The starting design is a 63-residue minibinder that lays its second and third helices against a transcriptional regulator from Actinomycetota, possibly just one domain of that protein.

Target: MKTYTVRAEWDTTGWWVVTVPDIRGAITQSRRLDQVAGDVAEVIELMTGETPGSYEIDLQWSVPVPAGAKAHEARDLRAEAEAADERAAAATGEAVRALFAEGFTYRDIGAMIGVSYQRAQQLAPGKARRAQSWGPVRKARRKVS

Starting design: MEFYKYLSKSEKKILKSFLFEAKKFKNNPTILKRIIKQYKEYLKFPSKEELRYIIEEAIKKAQ

This is the structural model for those sequences.
Amino acid sequence: MKTYTVRAEWDTTGWWVVTVPDIRGAITQSRRLDQVAGDVAEVIELMTGETPGSYEIDLQWSVPVPAGAKAHEARDLRAEAEAADERAAAATGEAVRALFAEGFTYRDIGAMIGVSYQRAQQLAPGKARRAQSWGPVRKARRKVS
Amino acid sequence: MEFYKYLSKSEKKILKSFLFEAKKFKNNPTILKRIIKQYKEYLKFPSKEELRYIIEEAIKKAQ
């Protein structure tokens, strides 16, 4: 699936000027950023014959005012935070499964990683029923032979 | 439309896109002036004056 960079530049006329760098002469105007994908799709189809849904769009917008830099910074920081959250969730799941396989209780696993034991159980639901575990003696679960 | 035969296949598509956008914005003179300037960056022919004339003729025929 190909991806087109789509540039949207705010103009003083109150419109976004929309271009597609990889398609020479593909230009249109949009009133709002949320209209750009639909508006540019008309021009992409006219120029290349490709229909909506056969490609992805990477929208890159800009404005000629300093506030734009603040908006870009905020967007970039939010994207970084989202990516970090995804990495942390993946690392947490991997650690829970590895520690559970070693016989640690969900309460100790949660304390080790910094999540609740309920969260640790959620990450390994098929393994939540291990009858044997490491940790403090649990007389109610312990069978005397 | 003597210049049309001198346009490459790519330039003919660009001109087609120009006409499409001009018709879309036929009631917005400020945007039409911008469209002429924008598309002239990609076309050796025709001149800006000729592009304006083409728009004016296309708008008359659409009315």

Helix 2 runs along the target's helical stretch from Asp39 to Met47 and reaches the neighbouring loop and strands. Helix 3 mostly covers those strands, including target Trp15, Ile27 and Gln29. All structures and binding changes here are computed predictions, not observations. Each mutant is made from the best design so far, the incumbent, and mutations are always in the binder.

## Position 14

Does Ile14 to Tyr reduce binding to the target? Yes, predicted binding falls sharply. Ile14, on helix 2, rests against the target's loop at Arg24 and Gly25. The mutant cannot be placed reliably, so it is only an inference that the aromatic ring is too bulky there. Ile14 stays.

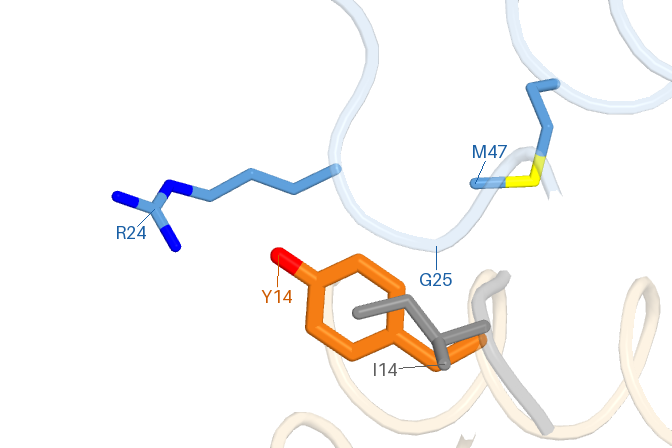
Ile14 to Tyr, with the old side chain gray, the new one orange, and target Arg24, Gly25 and Met47 blue. The close-ups each come from a single predicted structure, whose polar contacts are dashed; some don't hold up in repeat predictions, and the text doesn't count them.

## Position 38

Is complex formation favoured or disfavoured by Gln38 to Glu? Strongly disfavoured, the model predicts. Gln38, on helix 3, touches target Ile27 and hydrogen-bonds to target Gln29. No dependable structure emerges for the mutant, but glutamate lacks the amide's hydrogen-bond donor and adds a charge that may be costly to bury. Gln38 is kept.

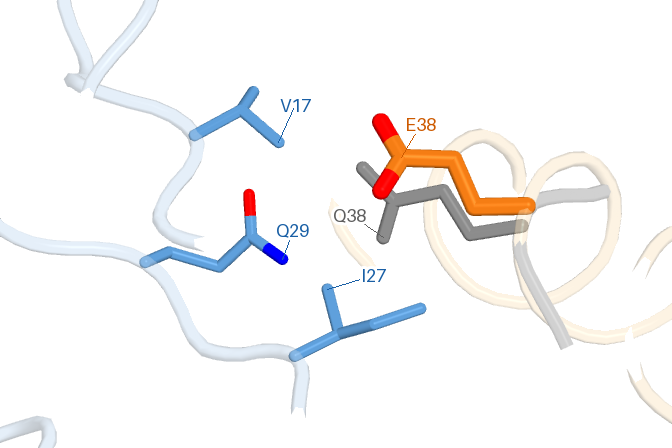
Gln38 to Glu, laid onto the earlier pose, with target Val17, Ile27 and Gln29.

## Position 42

Compared with the incumbent, does the Tyr42 to Asn mutant bind better? No, predicted binding declines. Tyr42, on helix 3, lies against target Arg24, Gly25 and Ile27, and its backbone hydrogen-bonds to that arginine. The mutant's placement is uncertain, though small, polar asparagine probably offers too little nonpolar surface. The incumbent stands.

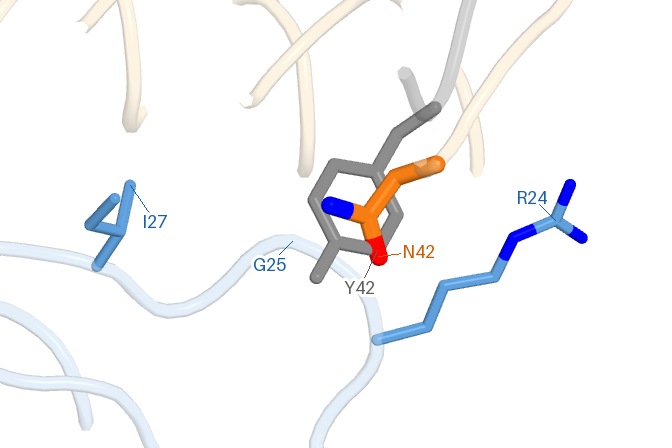
Tyr42 to Asn beside target Arg24, Gly25 and Ile27.

## Position 25

If Phe25 to Met were the only difference, would binding remain the same? No, it is predicted to drop steeply. Phe25, on helix 2, sits against target Trp15 and Gln29. Methionine's contacts cannot be assigned with confidence, but a flexible chain may be a poor substitute for a flat ring beside tryptophan. Phe25 remains.

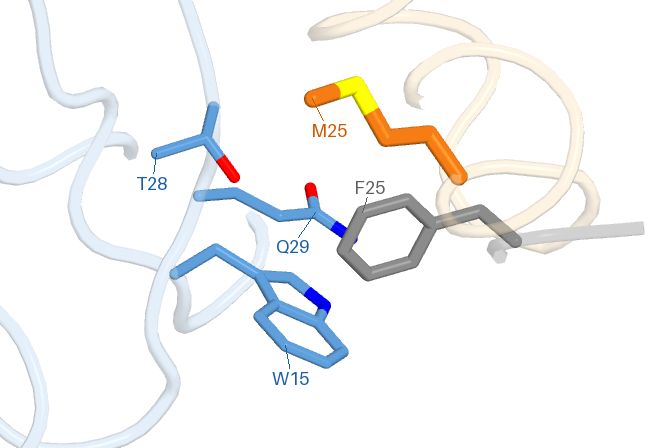
Phe25 to Met with target Trp15, Thr28 and Gln29.

## Position 13

Does Lys13 to Ile reduce binding? No, it increases predicted binding. Lys13, on helix 2, leans on target Met47 and hydrogen-bonds to its backbone. Isoleucine keeps the packing without the bond, while binder Tyr39 stops packing against target Ile27. A hydrophobic neighbour for methionine apparently outweighs these losses, and Ile13 is carried forward.

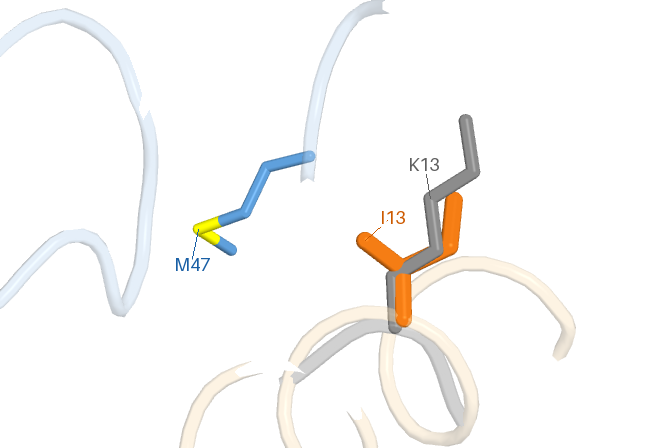
Lys13 to Ile next to target Met47.

## Position 24

Is the complex favoured or disfavoured by Lys24 to Leu? Heavily disfavoured in the prediction. Lys24, on helix 2, forms salt bridges with target Asp39 and Glu42. The mutant finds no convincing arrangement, plausibly because leucine leaves those acids without a positive partner. Lys24 is retained.

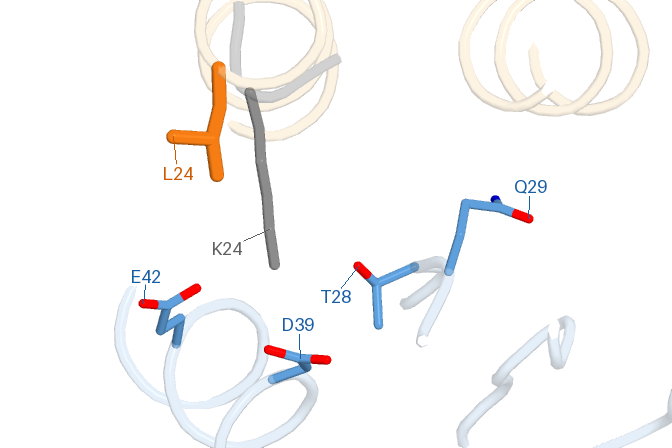
Lys24 to Leu, laid onto the earlier pose, with target Asp39 and Glu42.

## Position 14 again

Does the Ile14 to Val mutant improve on the incumbent? No, modelled binding declines. Valine, one carbon smaller, still meets target Gly25 but no longer reaches target Arg24. Together with the tyrosine result, this suggests a site with a narrow preference for size. Ile14 stays.

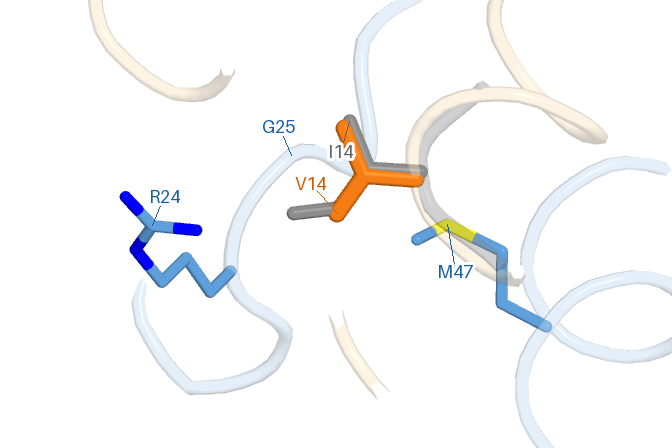
Ile14 to Val with target Arg24, Gly25 and Met47.

## Positions 17 and 21

If Ser17 to Asn and Glu21 to Gln were the only differences, would binding remain the same? No, it is expected to increase. Both lie on helix 2. Ser17 simply touches target Met47; asparagine keeps that contact and adds hydrogen bonds to the backbone of target Gly25 and Ile27. Gln21 preserves glutamate's packing and hydrogen bond with target Thr28 and also bonds to the target's Ile27 backbone.

Amides both donate and accept hydrogen bonds, which likely suits the exposed backbone where this loop becomes a strand. Neither mutation can be credited alone, and both are carried forward.

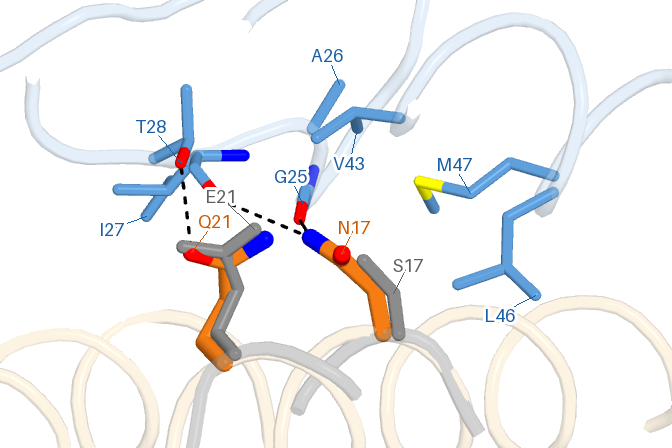
Ser17 to Asn and Glu21 to Gln with target Gly25, Ile27, Thr28 and Met47.

## Positions 21 and 38

Do Gln21 to Arg and Gln38 to Glu together reduce binding? Yes, by a wide predicted margin. The two glutamines hydrogen-bond along the target's strand from Ile27 to Gln29, and without them no reliable complex emerges. Gln38 to Glu is already very damaging by itself, so arginine's share is unknown. Neither is adopted.

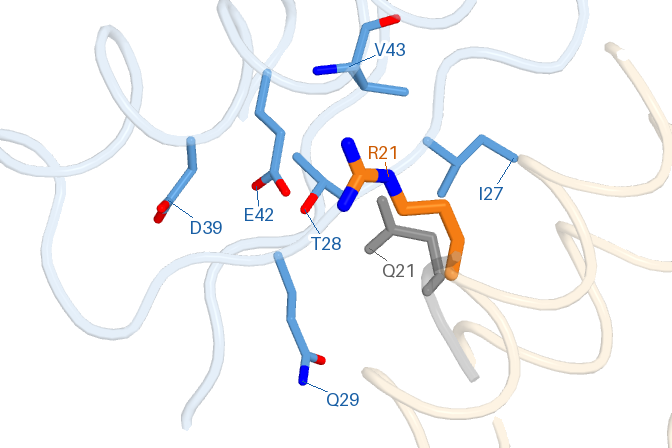
Gln21 to Arg with target Ile27, Thr28, Gln29, Asp39 and Glu42.

## Positions 21 and 25

Is complex formation favoured or disfavoured by Gln21 to Lys with Phe25 to Tyr? Strongly disfavoured, as computed. The new contacts are uncertain. Lysine may fail to reproduce glutamine's bonds to target Ile27 and Thr28, or tyrosine's hydroxyl may fit badly by target Trp15 and Gln29. The effects cannot be separated, and both mutations are dropped.

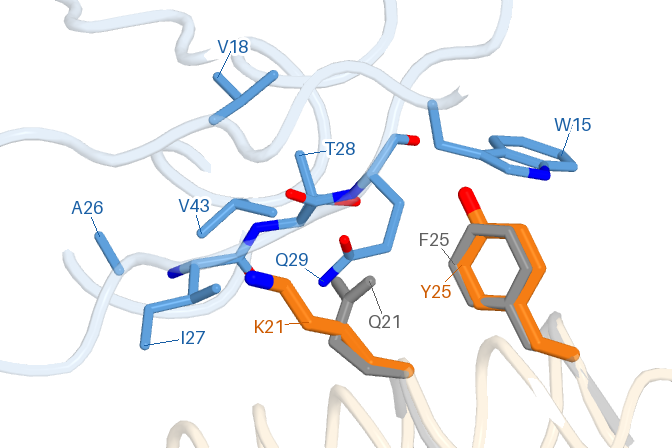
Gln21 to Lys and Phe25 to Tyr, laid onto the earlier pose, with target Trp15, Ile27, Thr28 and Gln29.

## Position 31

Does the Ile31 to Met mutant bind better than the incumbent? Yes, predicted binding improves. Both side chains reach from helix 3 to target Trp15 and Gln29, and binder Thr30 loses touch with target Thr13. These contacts do not explain the gain, although unbranched methionine may settle more comfortably against the tryptophan. Met31 joins the incumbent.

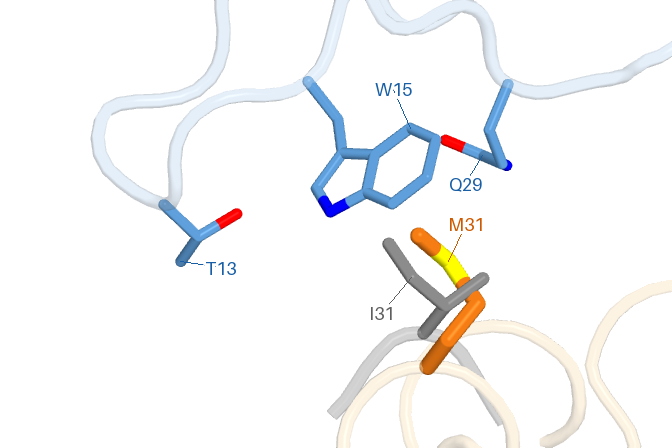
Ile31 to Met with target Thr13, Trp15 and Gln29.

## Position 14 in a new background

If Ile14 to Val were now the only difference, would binding remain the same? No, it again decreases in the model. Valine keeps target Gly25 and loses target Arg24, while binder Arg34 stops packing against target Asp11. The repeat supports the idea that isoleucine's extra reach matters, and Ile14 is kept.

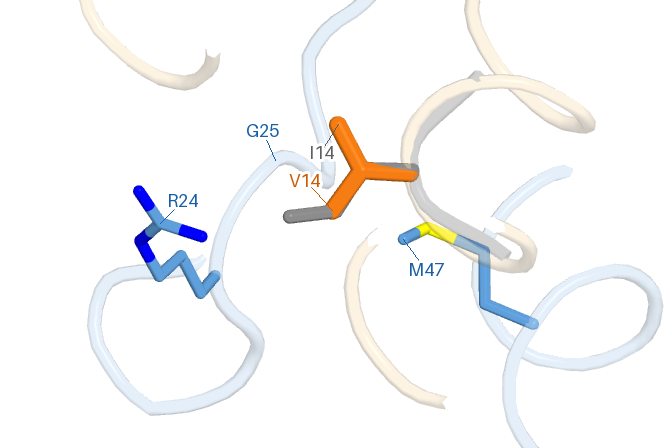
Ile14 to Val beside target Arg24, Gly25 and Met47.

## Positions 16 and 24

Do Lys16 to Arg and Lys24 to Glu reduce binding? Yes, the predicted loss is large. On helix 2, Arg16 keeps lysine's contact with target Leu46 and adds a hydrogen bond to its backbone, but Glu24 loses the salt bridges and has no stable partner. Binder Ile35 gains contact with target Gln29, while binder Phe18 leaves target Ile27 and binder Arg34 loses its bonds to target Thr13 and Gln29.

Given the leucine result, reversing the charge beside target Asp39 and Glu42 is the likelier cause, though it is not isolated here. Both lysines stay.

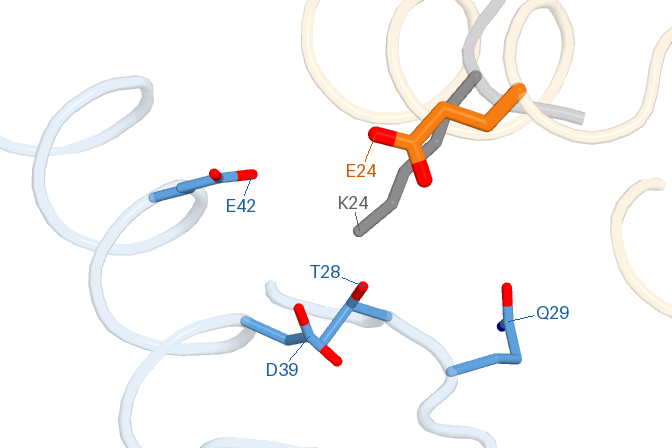
Lys24 to Glu with target Thr28, Gln29, Asp39 and Glu42.

## Valine at position 42

Is the complex favoured or disfavoured by Tyr42 to Val? Neither; predicted binding is about the same. Valine gives up tyrosine's contact with target Gly25 but keeps the packing and backbone hydrogen bond with target Arg24, and binder Asn17 picks up target Val43. A smaller nonpolar side chain seems sufficient, but with no clear gain, Tyr42 remains.

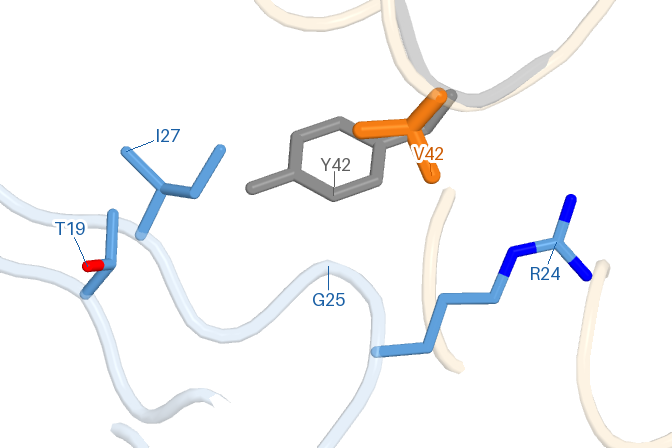
Tyr42 to Val with target Thr19, Arg24, Gly25 and Ile27.

## Position 17

Does the Asn17 to Gly mutant improve on the incumbent? No, computed binding declines greatly, and the binder has no trustworthy placement. Glycine lacks the side chain that bonds to target Gly25 and Ile27 and touches target Met47. It may also loosen helix 2. Asn17 is retained.

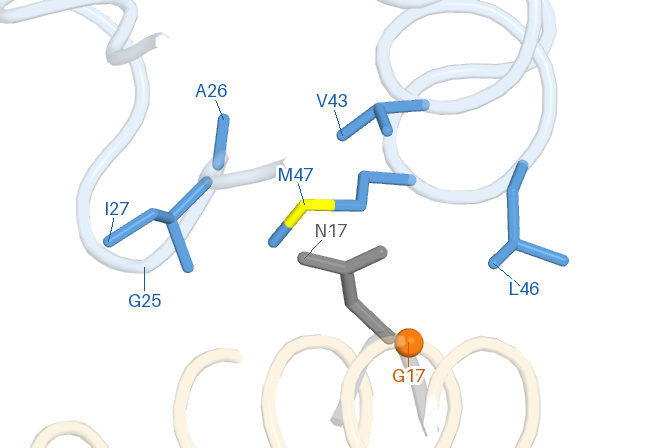
Asn17 to Gly, laid onto the earlier pose, with target Gly25, Ile27 and Met47.

## Arginine at position 42

If Tyr42 to Arg were the only difference, would binding remain the same? No, it is predicted to fall sharply. Arginine trades target Arg24 and Gly25 for a salt bridge to target Glu9 and contact with target Thr19. Binder Tyr39 gains contacts with target Gly25 and Ile27, but binder Phe18 and Gln38 come away from that isoleucine, and binder Arg34 loses its bond to target Gln29. The new salt bridge apparently cannot repay the disruption, and Tyr42 stays.

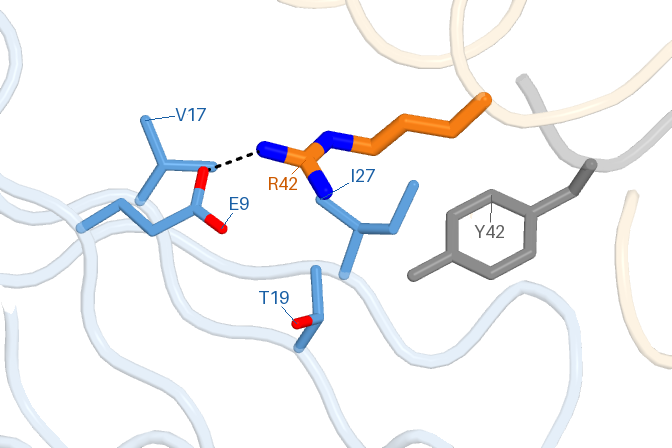
Tyr42 to Arg, with the old binder laid onto the new pose, beside target Glu9, Val17, Thr19 and Ile27.

## What this target wants

The best design carries Lys13 to Ile, Ser17 to Asn, Glu21 to Gln and Ile31 to Met, and is predicted to bind far better than the start, with a confidently modelled interface.

Final design: MEFYKYLSKSEKIILKNFLFQAKKFKNNPTMLKRIIKQYKEYLKFPSKEELRYIIEEAIKKAQ

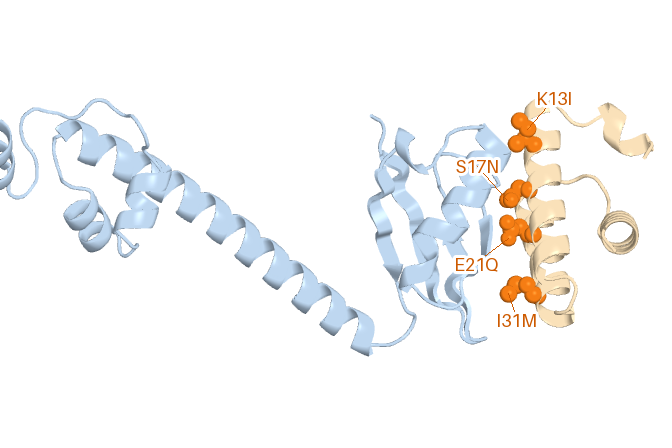
The final complex, with the target pale blue, the binder pale orange and the changed side chains as orange spheres.

The predictions favour neutral amides along the target's Gly25 to Gln29 stretch, supplied by binder Asn17, Gln21 and Gln38. They favour hydrophobic side chains around these: Ile13 on target Met47, Ile14 on the target's loop, and Phe25 and Met31 on target Trp15. Binder position 24 needs a positive charge for target Asp39 and Glu42. Binder Arg34 similarly pairs with target Asp11, though it is never varied. Binder position 42 accepts tyrosine or valine.

In the binder, the predictions argue against resizing Ile14, placing glycine at 17, removing the positive charge at 24, exchanging the ring at 25 for methionine, making 38 acidic, or putting asparagine or arginine at 42.